The target was a killer toxin Kp4 domain-containing protein from Leotiomycetes, possibly a single domain of it.

Target sequence: MQFPLFAAAVAIFATGAVARNCKEDIYYCGYNLLSVGNYANQIQDAMAAVGRGGQDSSDVVFLCLGGSNGDIKFDEQCSGDCVDAGTDKSDHC

Starting nanobody (VHH), numbered sequentially along the chain: QVQLVESGGGLVQAGGSLRLSCAASESIENFLSVGWFRQAPGPEREFVATIDRVGGAAYYRNSVKGRFTISRDNAKNTVYLQMNNMKPEDTAVYYCAAQRNSYSVSPRRYDYWGQGTQVTVSS

Folding the sequences together gives this model.
Amino acid sequence: MQFPLFAAAVAIFATGAVARNCKEDIYYCGYNLLSVGNYANQIQDAMAAVGRGGQDSSDVVFLCLGGSNGDIKFDEQCSGDCVDAGTDKSDHC
Amino acid sequence: QVQLVESGGGLVQAGGSLRLSCAASESIENFLSVGWFRQAPGPEREFVATIDRVGGAAYYRNSVKGRFTISRDNAKNTVYLQMNNMKPEDTAVYYCAAQRNSYSVSPRRYDYWGQGTQVTVSS
Repeated sequence: MQFPLFAAAVAIFATGAVARNCKEDIYYCGYNLLSVGNYANQIQDAMAAVGRGGQDSSDVVFLCLGGSNGDIKFDEQCSGDCVDAGTDKSDHC
Repeated sequence: QVQLVESGGGLVQAGGSLRLSCAASESIENFLSVGWFRQAPGPEREFVATIDRVGGAAYYRNSVKGRFTISRDNAKNTVYLQMNNMKPEDTAVYYCAAQRNSYSVSPRRYDYWGQGTQVTVSS
């Protein structure tokens, strides 16, 4: 019989973000940094440096200082939502 | 009422060093952050280095990391900027600034400013 069984391999193209360093001199919402790259530990360190260890960082603004590791600094806790200003633009409260 | 007075600016050869001082009229522990900013012709003032009260953490713009060091002496109410391996692009007026209620490096968040000191790096 002439009908071989096909397993159709569906190529799933993940549109996931490529992890990268933040851009120097750009401000980022905490939640936005997590989509940029593997910033969870750097966020924890930056929060701890200002006495906010363990607090929610989603609506905190961080400055990217640059460098080989994409260093960040706590800038400001927003009183409301932190606004994603888009690619290569500084986020803000 | 709050006064910040910079000193130590001047002319230096490329590769040389200068140390800036910022004397405050009150305890520098009254500020959440004290820092150095600079302004060259054209652009607005840019962050150079800050030192936070909590933990004494210091932060630097990337172009000065490894060359500049911010420090403080609370007993003298003074903040210092040691500038080593200076480059012509470091030429600017350097300002000491302080803020009570923010950790931001944005100049608009700083309430108290010195008069500035000229630093010139010759090539």

All structures and changes in binding described here are computational predictions, and none was checked by measurement.

## Variant 1

T50A/S102Y scored far below the starting design in predicted binding. The binder's Thr50 (CDR2) had only grazed target Lys73, and its Ser102 (CDR3) had only grazed target Asp75. The variant could not be placed reliably on the target. Those faint contacts did not explain the loss, and neither mutation could be singled out.

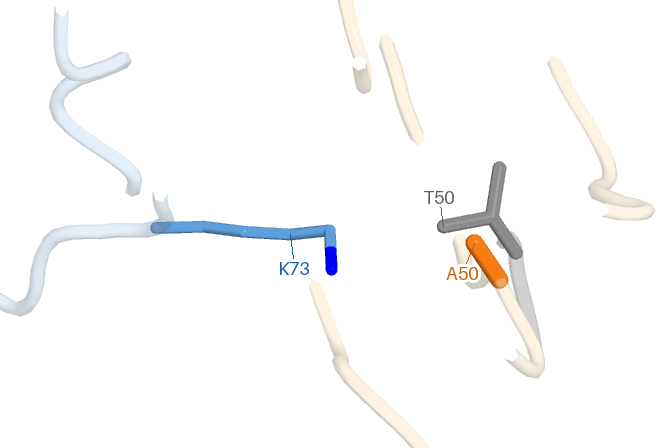
T50A is shown near target Lys73, with the old side chain in gray, the new one in orange and target residues in blue. Throughout, dashed lines are the polar contacts of just the one model drawn; the description keeps to bonds found in a majority of the models.

## Variant 2

With V105T in CDR3, predicted affinity fell sharply, and the starting design remained the running best. Binder Val105 had rested against target Leu63 and Lys73, whereas the threonine variant had no well-defined binding mode. Threonine is close to valine in shape but replaces a methyl group with a hydroxyl, which suggested a need for nonpolar contact here.

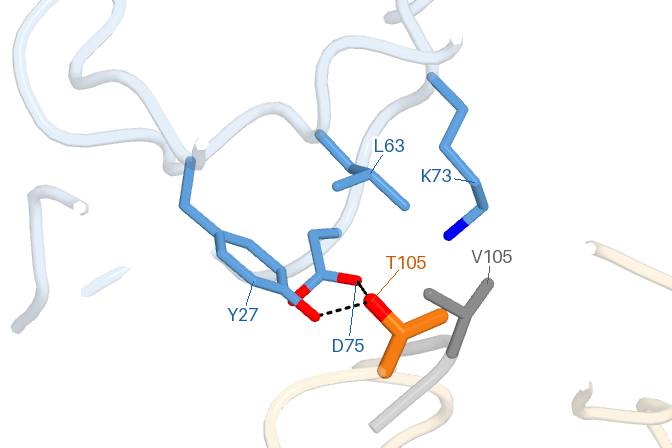
V105T is shown with target Tyr27, Leu63, Lys73 and Asp75.

## Variant 3

Predicted binding was much weaker for Y59D/R109H. Binder Tyr59 (CDR2) had lain against target Leu65 and Lys73, and binder Arg109 (CDR3) had formed a salt bridge with target Glu76. No dependable complex emerged for the variant. Aspartate lacks the broad ring and histidine is mostly uncharged, so either mutation could have contributed.

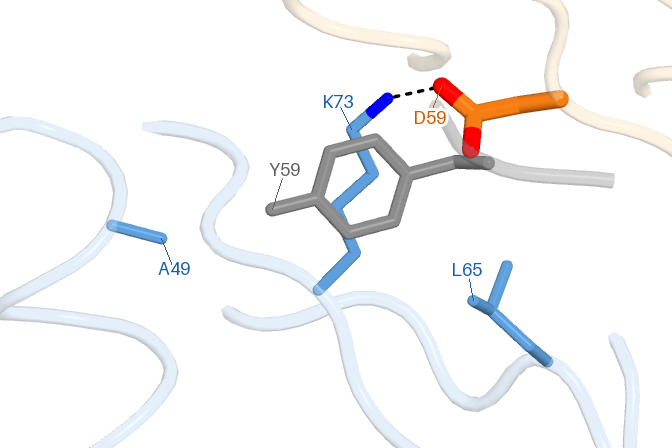
Y59D is shown with target Ala49, Leu65 and Lys73.

## Variant 4

V54A/Y103A ranked far lower than the running best. Binder Val54 (CDR2) had merely brushed target Ala49, while binder Tyr103 (CDR3) had nestled against target Val50 and Phe74 and hydrogen-bonded to Lys73 through its backbone. The variant's placement was uncertain. Loss of the ring seemed the likelier cause, although the pair did not isolate it.

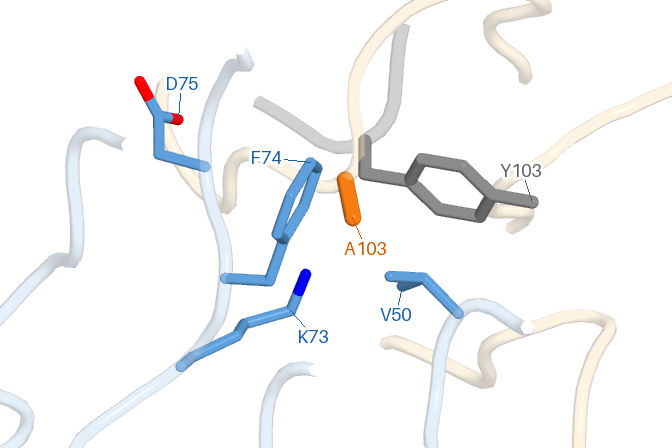
Y103A is shown with target Val50, Lys73, Phe74 and Asp75.

## Variant 5

S104N in CDR3 caused a large fall in predicted affinity. Binder Ser104 had hydrogen-bonded to target Asp75, and the asparagine variant gave no reliable complex. Asparagine can also donate hydrogen bonds, so its greater size or different geometry may have been the problem.

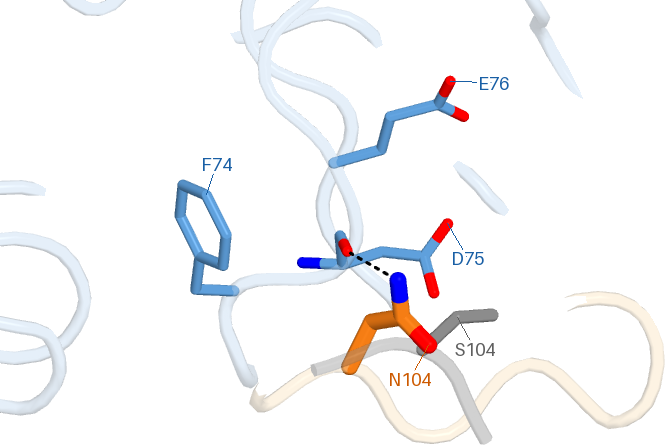
S104N is shown with target Phe74, Asp75 and Glu76.

## Variant 6

With S106K in CDR3, predicted affinity rose sharply. Binder Ser106 had hardly reached target Tyr27, whereas the lysine lay against that ring and formed a salt bridge with target Asp75. Its long hydrocarbon stem and charged tip apparently suited a site with an aromatic residue next to an acidic one. This variant became the running best.

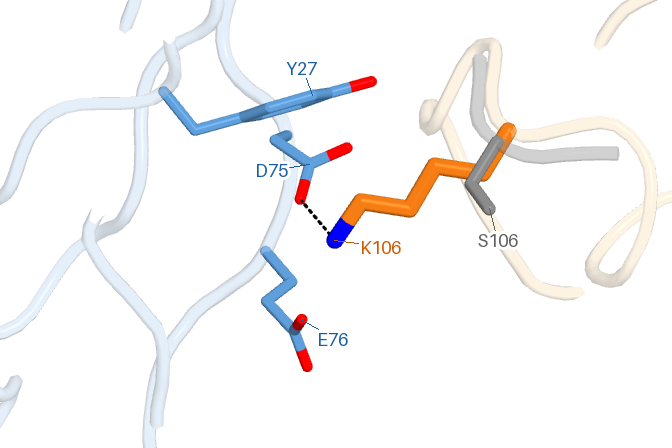
S106K is shown with target Tyr27, Asp75 and Glu76.

## Variant 7

N30S/S33T scored above the running best in predicted binding. Neither of these CDR1 positions made a persistent contact with the target before or after mutation, so contacts did not explain the gain. An effect on loop shape was possible, but could not be assigned to either mutation. Both were carried forward with S106K.

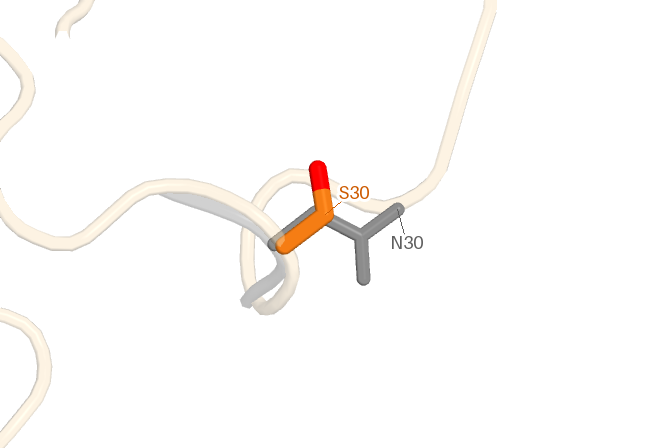
N30S is shown, with no target residue close enough to be drawn.

## Variant 8

S104Y made predicted binding much weaker. The binder's serine had hydrogen-bonded to target Asp75, but with tyrosine the complex was no longer well defined. Tyrosine retains a hydroxyl at the end of a bulky ring, so this result, like that for asparagine, suggested limited room.

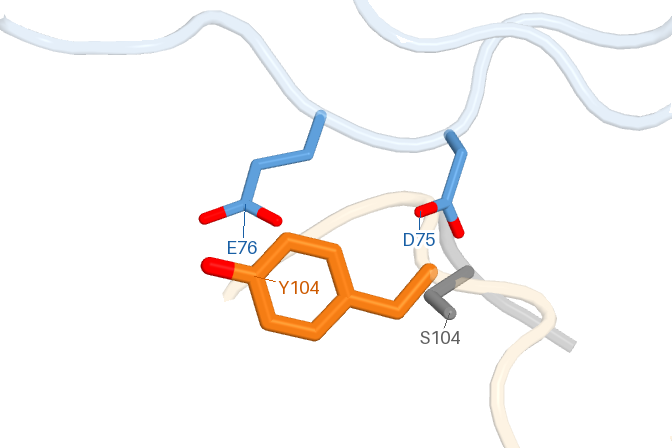
S104Y is shown with target Asp75 and Glu76.

## Variant 9

Y59H/V105Y ranked far below the running best. In that design, binder Tyr59 contacted target Leu65 and Lys73, and binder Val105 rested against Lys73. The variant had no trustworthy placement. A smaller, more polar ring at 59 could have weakened the packing, or a large ring at 105 could have crowded it.

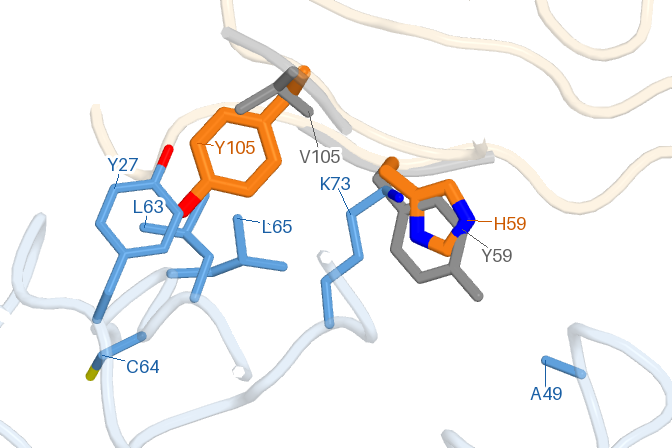
V105Y and Y59H are shown on the earlier design's pose, with target Tyr27, Ala49, Leu63, Cys64, Leu65 and Lys73.

## Variant 10

V105T, now made in the running best that carried S106K/N30S/S33T, again lowered predicted affinity greatly. Where the binder's valine had contacted target Lys73, threonine contacted Leu63 and Lys73, hydrogen-bonded to Tyr27 and made a backbone hydrogen bond to Asp75. Binder framework residue Phe47 also gained contact with target Leu63, and binder Lys106 gained a salt bridge with target Glu76.

These added contacts did not account for the outcome. One possibility was that they failed to repay the cost of removing water from the hydroxyl.

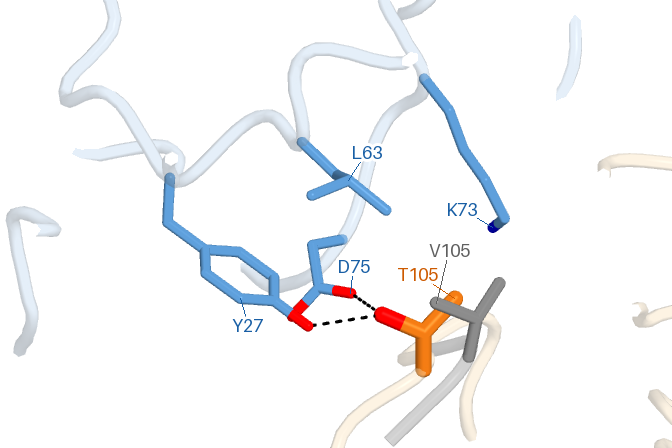
V105T is shown with target Tyr27, Leu63, Lys73 and Asp75.

## Variant 11

R109K left predicted affinity essentially unchanged, and it was not carried forward. Binder Arg109 had formed a salt bridge with target Glu76, which the lysine only grazed. The bridge therefore appeared dispensable, at least while the position kept its positive charge.

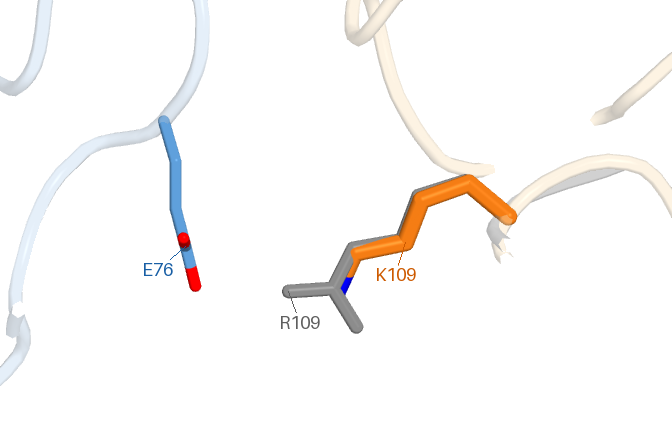
R109K is shown with target Glu76.

## Variant 12

Predicted affinity fell steeply with Y103D/R109H. Binder Asp103 kept the tyrosine's contacts with target Val50 and Phe74 and its backbone hydrogen bond to Lys73, while binder His109 lost the salt bridge and only skimmed target Glu76. Because lysine had lost that bridge without penalty, a carboxylate against nonpolar residues was a plausible cause. The loss of positive charge at 109 could also have contributed.

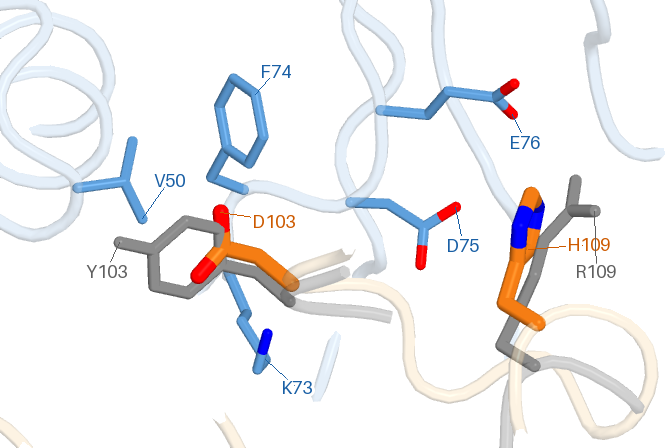
Y103D and R109H are shown with target Val50, Lys73, Phe74, Asp75 and Glu76.

## Variant 13

Y103E alone scored far below the running best. The binder's glutamate, like the tyrosine, touched target Val50 and Phe74 and made the backbone hydrogen bond to Lys73. With the partners unchanged, the loss probably reflected side-chain chemistry: a negative charge had replaced an aromatic ring on a hydrophobic patch, close to the target's acidic Asp75.

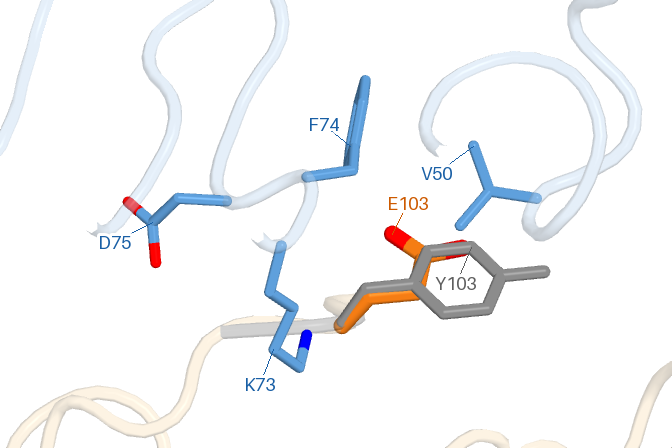
Y103E is shown with target Val50, Lys73, Phe74 and Asp75.

## Variant 14

For Y59D/Y103L, predicted binding was much weaker. The mutations removed the binder rings that had met target Leu65 and Lys73 (Tyr59) and target Val50 and Phe74 (Tyr103). The variant could not be positioned with any certainty, and this result alone did not separate the two effects.

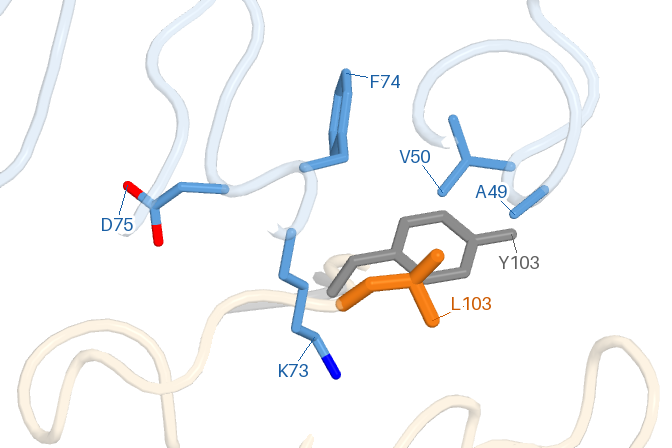
Y103L is shown with target Ala49, Val50, Lys73, Phe74 and Asp75.

## Variant 15

Y103L by itself ranked lower than the running best. The binder's leucine preserved the contacts with target Val50 and Phe74 and the backbone hydrogen bond to Lys73. Its loss was milder than that of glutamate, consistent with a hydrophobic site best covered by a broad ring. Comparison with variant 14 also implied that Y59D had added a penalty of its own.

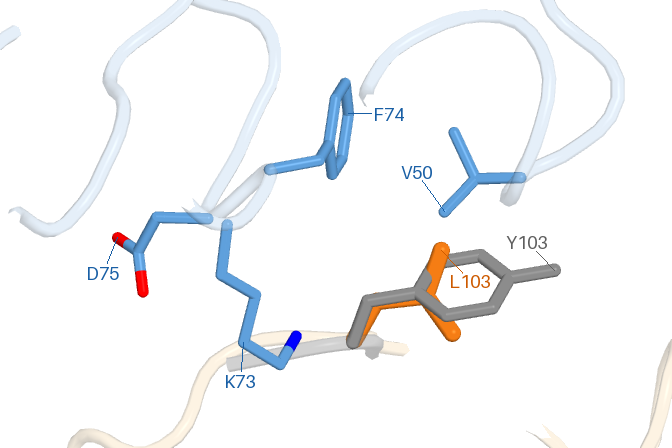
Y103L is shown with target Val50, Lys73, Phe74 and Asp75.

## Variant 16

Y59K/Y103F brought a large drop in predicted affinity, and no reliable complex was obtained. Phenylalanine retained the binder ring that had met target Val50 and Phe74, whereas lysine replaced the ring beside target Leu65 and Lys73 with a positive charge. Repulsion from Lys73 was a plausible cause, but a role for the Tyr103 hydroxyl could not be excluded.

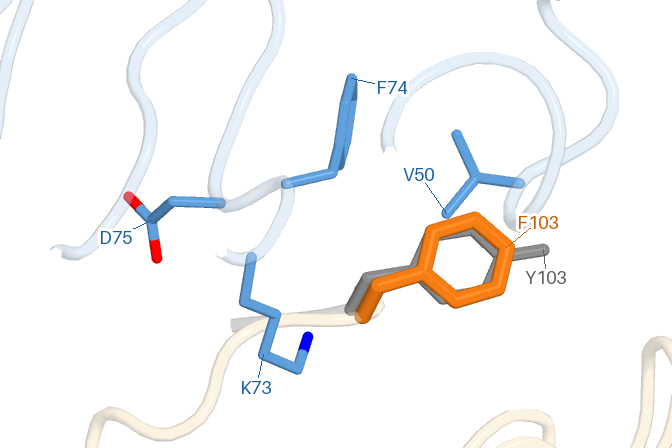
Y103F is shown on the earlier design's pose, with target Val50, Lys73, Phe74 and Asp75.

## Variant 17

V34M/R100K scored about level with the running best and was not retained. Neither binder position, 34 in CDR1 or 100 in CDR3, had lasting contact with the target in either design. This fitted the neutral result, as did the conservation of hydrophobicity at one and charge at the other.

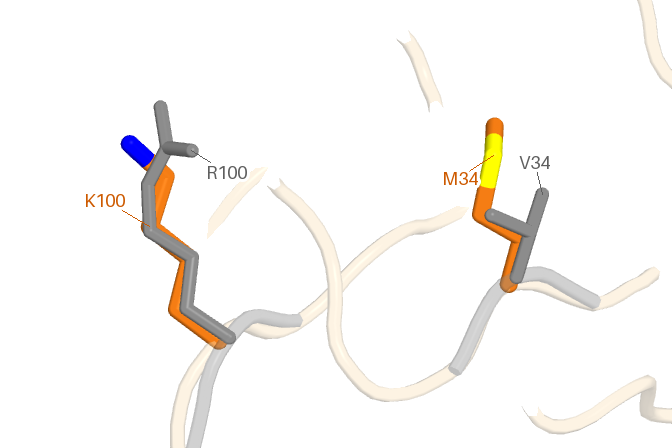
V34M and R100K are shown, with no target residue close enough to be drawn.

## Variant 18

With S104R, predicted binding was far weaker. The binder's serine had hydrogen-bonded to target Asp75, and the arginine variant had no clear binding mode despite a charge complementary to Asp75 and Glu76. Asparagine, tyrosine and arginine are all larger than serine, so a tight space was the simplest shared explanation.

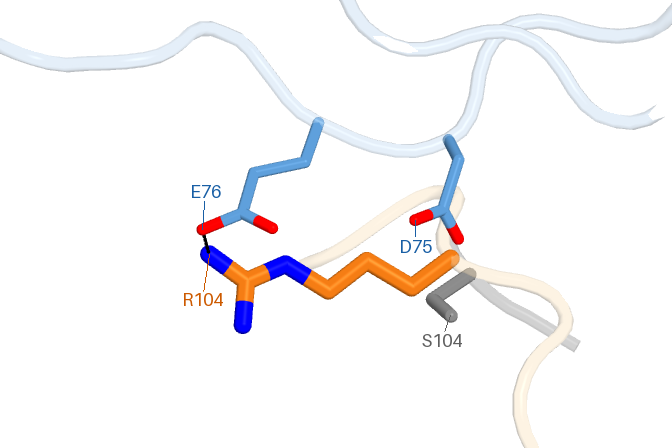
S104R is shown with target Asp75 and Glu76.

## Variant 19

V105I lowered predicted affinity. The binder's isoleucine kept the contact with target Lys73 and also reached Leu63, so the contacts alone did not explain the decline. The loss was smaller than with threonine, suggesting that this site preferred a nonpolar side chain and fitted valine's size best.

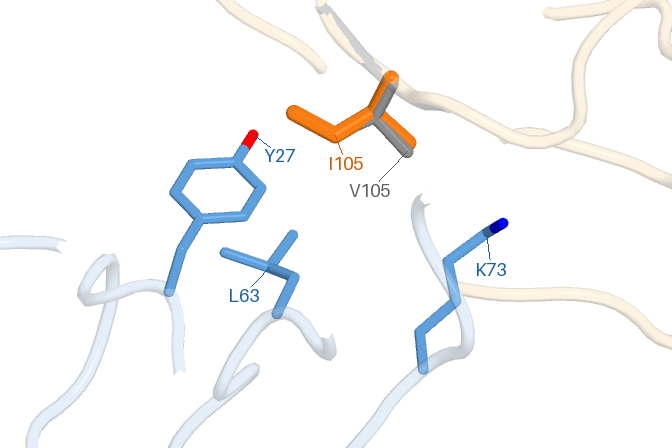
V105I is shown with target Tyr27, Leu63 and Lys73.

## Final design

The best design overall carried N30S/S33T/S106K. Its predicted binding was much stronger than that of the starting design, and its interface was modelled with moderate confidence.

Final sequence: QVQLVESGGGLVQAGGSLRLSCAASESIESFLTVGWFRQAPGPEREFVATIDRVGGAAYYRNSVKGRFTISRDNAKNTVYLQMNNMKPEDTAVYYCAAQRNSYSVKPRRYDYWGQGTQVTVSS

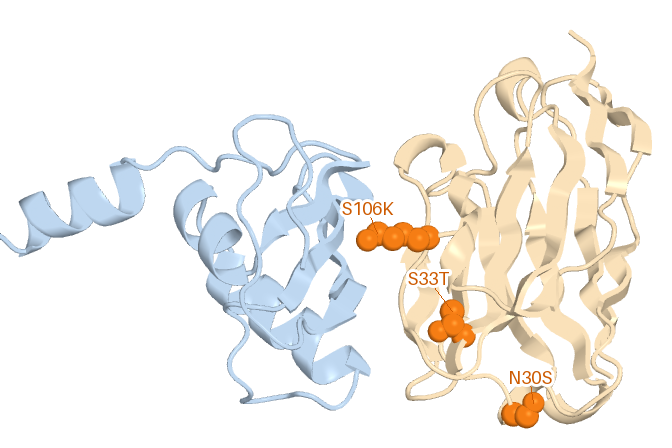
The final complex is shown with the target in pale blue, the binder in pale orange and the side chains that differ from the start as orange spheres.

## What the predictions favored

The predictions favored a binder whose CDR3 followed the target strand from Lys73 to Glu76. The preferred residues were tyrosine at 103 against target Val50 and Phe74, a small serine at 104 bonded to Asp75, and a compact, nonpolar valine at 105 against Lys73. Lysine at 106, reaching target Tyr27 and Asp75, gave the one large predicted gain. At 109, near target Glu76, arginine and lysine served about equally.

Outside CDR3, tyrosine was favored at binder position 59, against target Leu65 and Lys73, although it was only ever replaced alongside another mutation. Ser30 and Thr33 were favored as a pair without steady target contact. The binder framework also contributed in the model: Phe47 touched target Leu65, Arg61 and Lys65 formed salt bridges with target Asp25 and Asp71 respectively, and Asn62 hydrogen-bonded to target Glu24 and the Gly67 backbone. These framework positions were not varied.

The predictions argued against acidic or smaller aliphatic residues at binder position 103, larger residues at 104, added polarity or bulk at 105 and, less directly, charge at 59. Additional contacts alone did not ensure stronger predicted binding.